A histidine at the end of a helix, close to the C-terminus, marked the binding site on the target, a GIY-YIG domain-containing protein. Neighbouring strands and loops completed the surface, and the binder was a nanobody. Every structure and binding outcome described here came from computational prediction, and none was measured.

Target sequence: MPEKENGIVVYMLQCIDGTLYTGWTNHLEKRLAAHNAGRGAKYTRSRRPVHLVYQEAQPDRSAALRREAEIKRLTRLQKLALIHGRPLD

Starting nanobody: QVQLQESGGGLVQAGGSLRLSCAASGTIVENYPMGWYRQAPGKQREWVAGILFFGITHYADFVKGRFTISRDNAKNTVFLQMNSLKPEDTAVYYCNRGPPGIGGSDLPWGKGTQVTVSS

Co-folded model of the target and the binder:
């Protein structure tokens, strides 16, 4: 469980339509609440409720942005591999 | 303390069916992605099937429509219905929860349940 003030994470949400949304934040609890309140992102606003299905810690904002971009380029199967804790390949 | 206990394995002839169960305690399976994995002798453990929120399921390519993952929230149990079994499905089968970082990847593997498919 991420705690308040836990620092920077990259995360994935499962939307109500089954699609996966990738983002980063320095305050995961607040960010998830914002998504479900319709104040998160345009993509998730119309696809609520959303559920957290993945997170990973990052050391700083630059690392989080790079990792977010990497995950966004993954195929659905590769994203599912991360969600189930298996190596990519 | 979270515990996942696999059961339902056995010896079946090729073409046969088995239904595996994954009973959970200390966690609520409805609140996490859940998955089935398998490990044959001398091979690495490989993912078989997953179930996400809202009844969304997904499968490894080798499943080819033969297996179905499901969840019974009242029993706090995840199932794997395996049909049209082949000798290459012989393995110890395990369940685990995801996602990593929310406790899924950190859970120890259980003892698993042996599935043996004879030709």
């Amino acid at each position: 469980m991420p705690e308040k003030e836990n620092g920077i994470v990259v995360y994935m949400l499962q939307c109500i339509d089954g699609t996966l949304y990738t983002g980063w934040t320095n305050h995961l609890e607040k960010r998830l609440a914002a998504h479900n309140a319709g104040r998160g992102a345009k993509y998730t606003r119309s696809r609520r409720p959303v559920h957290l299905v993945y997170q990973e810690a990052q050391p700083d904002r630059s690392a989080a942005l790079r990792r977010e971009a990497e995950i966004k380029r993954l195929t659905r199967l590769q994203k599912l591999a991360l969600i189930h804790g298996r190596p990519l390949d | 303390q979270v515990q996942l206990q696999e059961s339902g394995g056995g010896l079946v002839q090729a073409g046969g069916s088995l239904r595996l169960s994954c009973a959970a305690s200390g966690t609520i399976v409805e609140n996490y992605p859940m998955g089935w994995y398998r490990q044959a002798p001398g091979k690495q453990r490989e993912w078989v099937a997953g179930i996400l929120f809202f009844g969304i399921t997904h499968y490894a390519d080798f499943v080819k429509g033969r297996f179905t993952i499901s969840r019974d929230n009242a029993k706090n149990t995840v199932f794997l219905q395996m049909n049209s079994l082949k000798p290459e499905d012989t393995a110890v089968y395990y369940c685990n929860r995801g996602p990593p970082g929310i406790g899924g990847s950190d859970l120890p593997w259980g003892k698993g349940t042996q599935v043996t498919v004879s030709s």

Residues were numbered sequentially along each chain, without an antibody scheme. At the start, the binder's framework residues Y37 and W47 and its CDR2 residue H58 gathered around that histidine, target H84. Other CDR2 residues lay near target Q14, I16 and H51, while CDR3 reached the strand running from target L52 to Q55. Each design was built on and compared with the template, meaning the best design so far. All changes were in the binder.

L52->F replaced a CDR2 leucine that rested against target Q14. It was predicted to be severely damaging. No reliable pose emerged, possibly because a rigid aromatic ring fitted poorly where the leucine had sat.

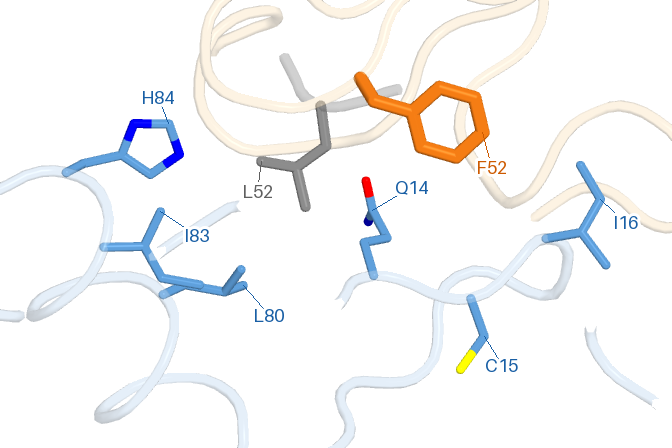
L52->F near target Q14, I83 and H84, with the old side chain in gray, the new one in orange and target residues in blue. Throughout, dashed lines are the polar contacts of just the one model drawn; some don't hold up in repeat predictions, and the text doesn't count them.

G101->Y put a large ring on a CDR3 glycine that only grazed target Q55. Affinity was expected to fall sharply, and the complex could not be modelled with confidence. Glycine allows backbone angles that other residues disfavor, so the loop may have needed that freedom or lacked room for tyrosine.

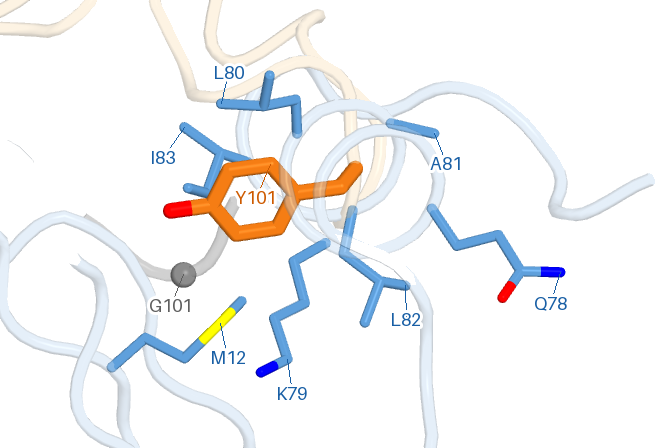
G101->Y laid onto the template's pose, near target K79, L82 and I83.

F53->N + F54->Y + I102->V altered two loops. In CDR2, F53 had hydrogen-bonded through its backbone to target Q14 and packed on target Q14, H51 and V53, while F54 lay against target I16, P49 and H51. In CDR3, I102 touched target L52 and Q55. The combination was predicted to be highly damaging. It gave no dependable pose, and no single change could be blamed.

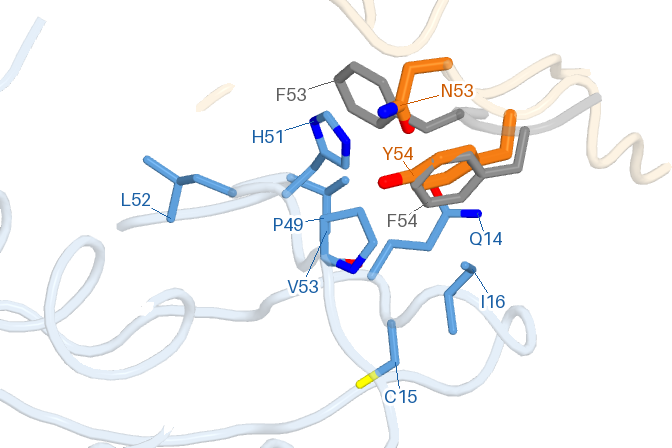
F53->N and F54->Y laid onto the template's pose, beside target Q14, I16, H51 and V53.

P99->G removed a CDR3 proline that packed against target V53, Y54 and I83. This was expected to enhance affinity, and the design became the template. G99 gave up that packing but formed a backbone-to-backbone hydrogen bond with target I83. Proline has no amide hydrogen and restricts its backbone, so glycine probably let the loop settle into a bonding position.

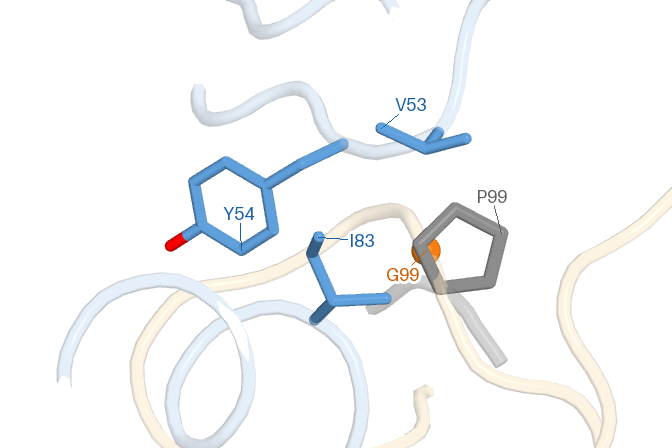
P99->G beside target V53, Y54 and I83.

F54->L exchanged the CDR2 ring lying on target I16, P49 and H51 for a branched aliphatic side chain. A large reduction in affinity was expected, and the binder could not be placed reliably. Leucine kept the hydrophobic character, which suggested that the size or flat face of phenylalanine mattered.

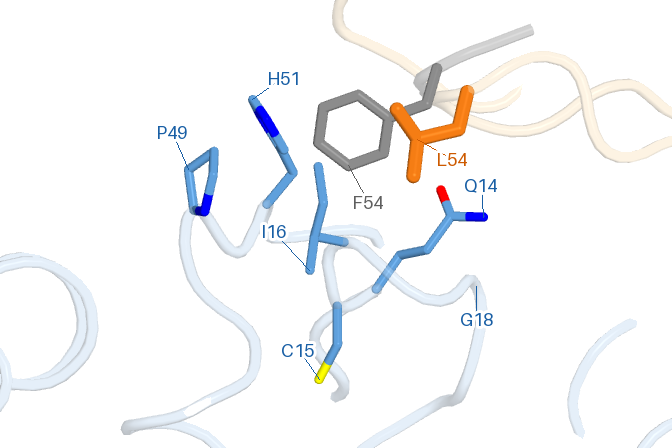
F54->L among target I16, P49 and H51.

I102->R introduced a positive charge in CDR3, where the isoleucine now leaned on target E56. The change was predicted to be tolerated, with no real gain or loss, and was not kept. R102 merely brushed target Q55 and formed no salt bridge, so its charge apparently found little use in this pose.

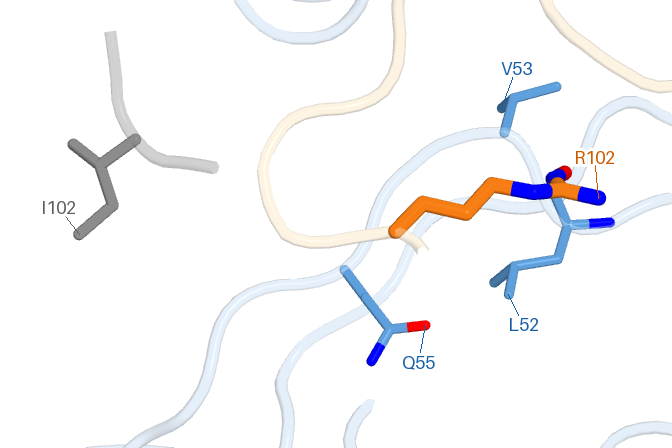
I102->R near target L52, V53 and Q55, with the old binder laid onto the new pose.

I56->N made a polar residue of the CDR2 isoleucine that sat against target G18. On this template it was predicted to be very damaging. With no trustworthy pose, there was no new contact to weigh against the old one, and the cause stayed unclear.

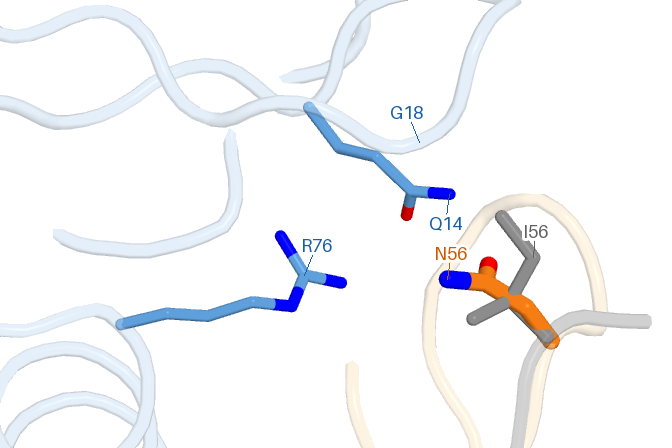
I56->N laid onto the template's pose, near target Q14, G18 and R76.

E30->R reversed the charge of a CDR1 residue that had no steady contact with the target. It was expected to reduce affinity greatly. The modelling did not settle on a complex, a result the contacts could not explain.

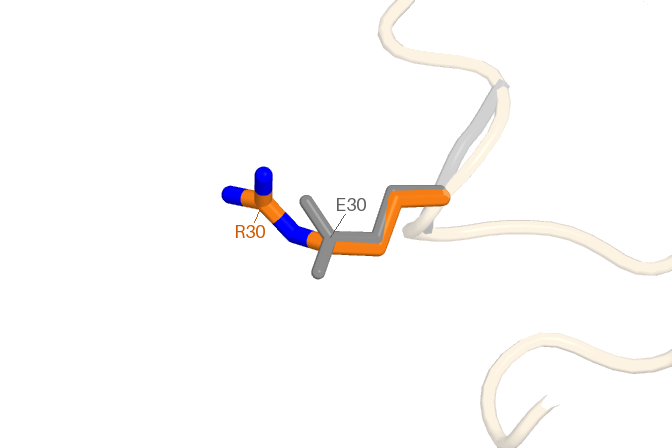
E30->R laid onto the template's pose, with no target residue close enough to be drawn.

H58->N replaced the CDR2 histidine that packed on target L80 and H84 and hydrogen-bonded to the latter. The predicted damage was severe, and no convincing pose remained. Asparagine can also form hydrogen bonds, but it probably lacked the reach and ring surface to do both jobs.

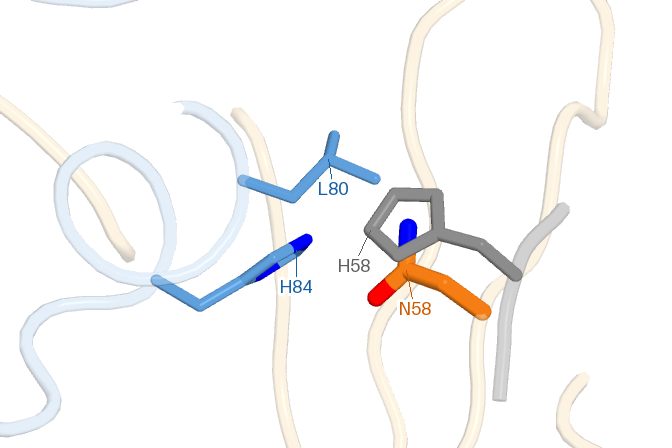
H58->N beside target L80 and H84.

L52->T placed a small polar residue where the CDR2 leucine met target Q14. Expected affinity dropped steeply, again without a reliable pose. Since both a larger and a smaller replacement had fared badly, the position seemed to call for leucine's particular size and shape.

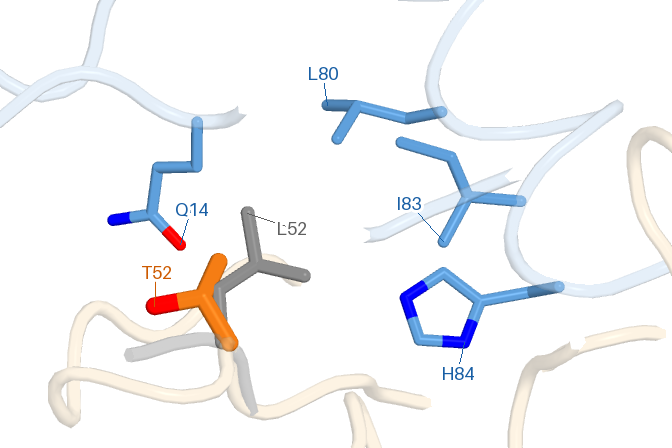
L52->T laid onto the template's pose, near target Q14, L80, I83 and H84.

G35->D added an acidic side chain to a CDR1 glycine that made only glancing contact with target H84. It was predicted to be damaging, though less so than the earlier losses. D35 packed on target H84 and hydrogen-bonded to it, but binder P33 lost its contact with target V53. The new bond may not have repaid that shift and the cost of partly burying a carboxylate.

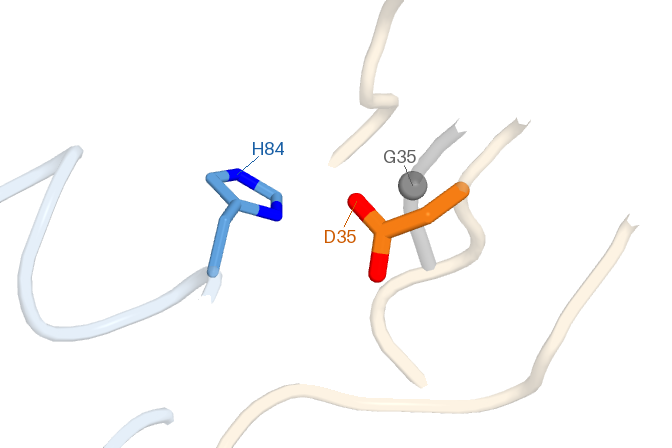
G35->D next to target H84.

E30->R + P100->I + I102->R involved a CDR1 residue with no steady target contact and two CDR3 residues, P100 resting on target Q55 and I102 on target E56. Together the changes were predicted to be advantageous, and all three entered the template. R30 made no steady contact either, and I100 still packed on target Q55. R102 formed a salt bridge with target E56 and also lay against the like-charged target R67, while binder G99 gained a backbone bond to target Q55.

Removing the proline may have let CDR3 align with the target strand and bring the arginine to its partner. However, P100->I was never tried alone, and neither arginine had helped singly, so the gain could be credited only to the set.

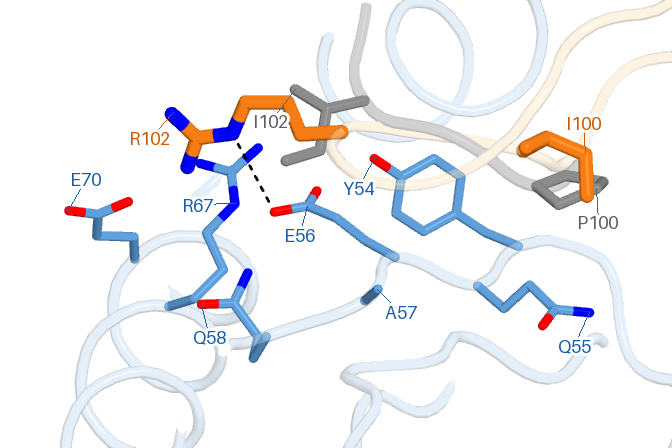
P100->I and I102->R near target Q55, E56 and R67.

F54->Y added a hydroxyl to the CDR2 ring, which in this template packed on target I16 and H51. This was expected to reduce affinity substantially, and no credible pose was found. An aromatic ring alone was apparently not enough, and the hydroxyl may have been crowded or left without a partner.

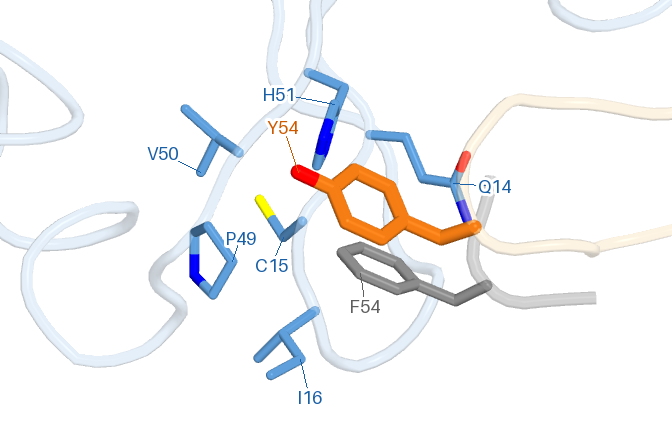
F54->Y laid onto the template's pose, among target I16, P49 and H51.

F53->W + F54->L + G99->F changed both CDR2 phenylalanines and a CDR3 glycine. F53 had touched target Q14, H51 and V53, with a backbone bond to the glutamine. F54 had covered target I16 and H51, and G99 had bonded to the backbone of target Q55 and I83. The set was predicted to be strongly damaging and yielded no reliable complex. F54->L had already been harmful by itself, so the two bulkier residues could not be judged separately.

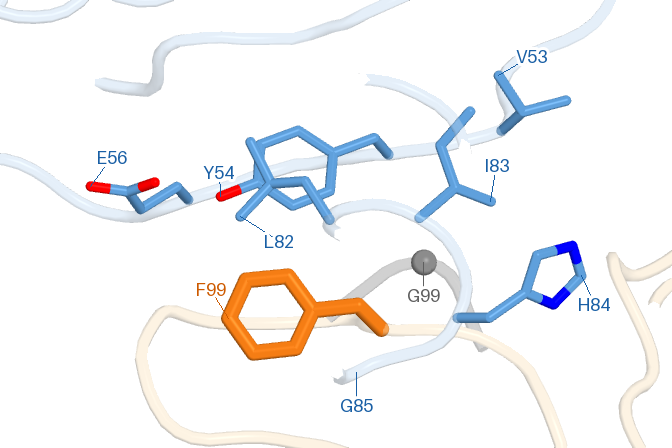
G99->F near target V53, Y54 and I83.

F54->L was then made alone on the current template, removing the ring from target I16 and H51. It was again expected to reduce affinity markedly. This time a pose was obtained, in which L54 packed on target Q14, I16 and H51 and bonded to the glutamine through its backbone, while binder F53 lost contact with target V53. Leucine reached the same patch but probably covered it less well than a flat ring.

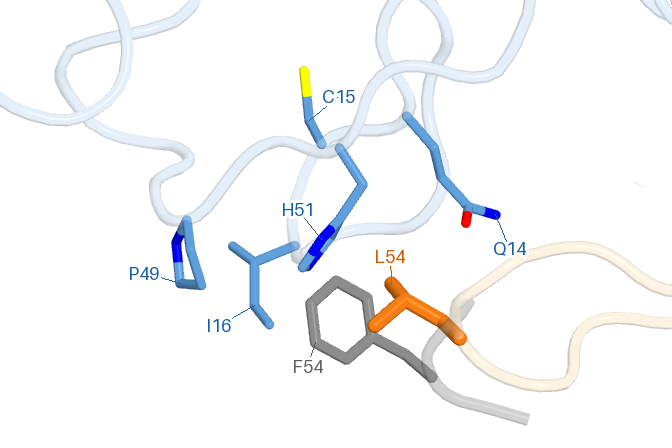
F54->L beside target Q14, I16 and H51.

I56->N was revisited, with the CDR2 isoleucine now only skimming target Q14 and R76. Here it was predicted to be advantageous, and it joined the template. N56 hydrogen-bonded to target Q14. Binder F54 gained a backbone bond to the same glutamine and packing on target C15, although binder F53 no longer touched target V53. The opposite outcome on the earlier template suggested that an amide paid off only once the pose left isoleucine little to do and offered a polar partner.

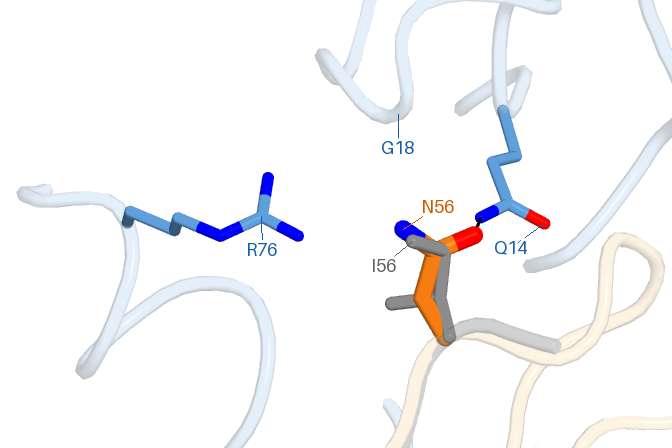
I56->N near target Q14, G18 and R76.

G50->A added a methyl group to a CDR2 glycine lying at the edge of contact with target H84. The change was predicted to be heavily damaging. A50 packed on target H84, but binder H58 lost both its hydrogen bond and its packing with that residue. Even a methyl seemed enough to disturb the pairing of the two histidines.

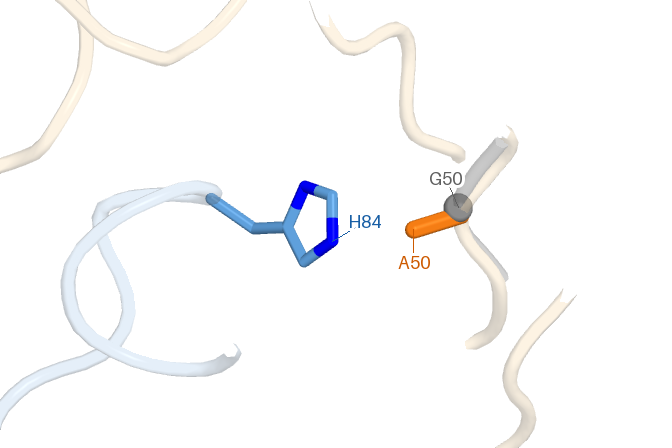
G50->A next to target H84.

The best design overall carried E30->R + I56->N + P99->G + P100->I + I102->R. It was expected to bind far better than the starting nanobody, and its interface was predicted with confidence.

Final nanobody: QVQLQESGGGLVQAGGSLRLSCAASGTIVRNYPMGWYRQAPGKQREWVAGILFFGNTHYADFVKGRFTISRDNAKNTVFLQMNSLKPEDTAVYYCNRGGIGRGGSDLPWGKGTQVTVSS

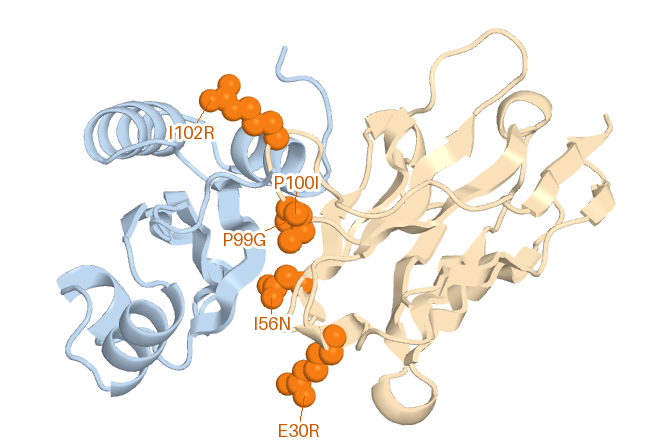
The whole final complex, with the target in pale blue, the binder in pale orange and side chains that differ from the start as orange spheres.

The predictions favored leaving the surroundings of target H84 intact. Binder H58 packed on and hydrogen-bonded to it, Y37 bonded to its backbone, and W47 lay against it and target R86. Nearby, binder P33 covered target V53 and I83. Binder positions 35 and 50 did best as glycine, since the side chains tried there gained a contact with the histidine at the expense of existing ones.

Around target Q14, I16 and H51, the predictions favored leucine at binder position 52 and phenylalanine at 54, with the similar residues tried all faring much worse. Binder F53 contributed packing and a backbone bond but was never varied alone. Asparagine at binder position 56 supplied a hydrogen bond to target Q14, and helped only after the combined CDR1 and CDR3 changes.

Along target Y54 to E56, the favored CDR3 had no proline at 99 or 100 and bonded through its backbone, G99 to target Q55 and I83 and G101 to target Y54 and Q55. In that setting, binder I100 packed on target Q55 and R102 paired with target E56. The predictions argued against a bulky ring at binder position 101, added side chains beside target H84, and any substitute for binder F54 that merely resembled it.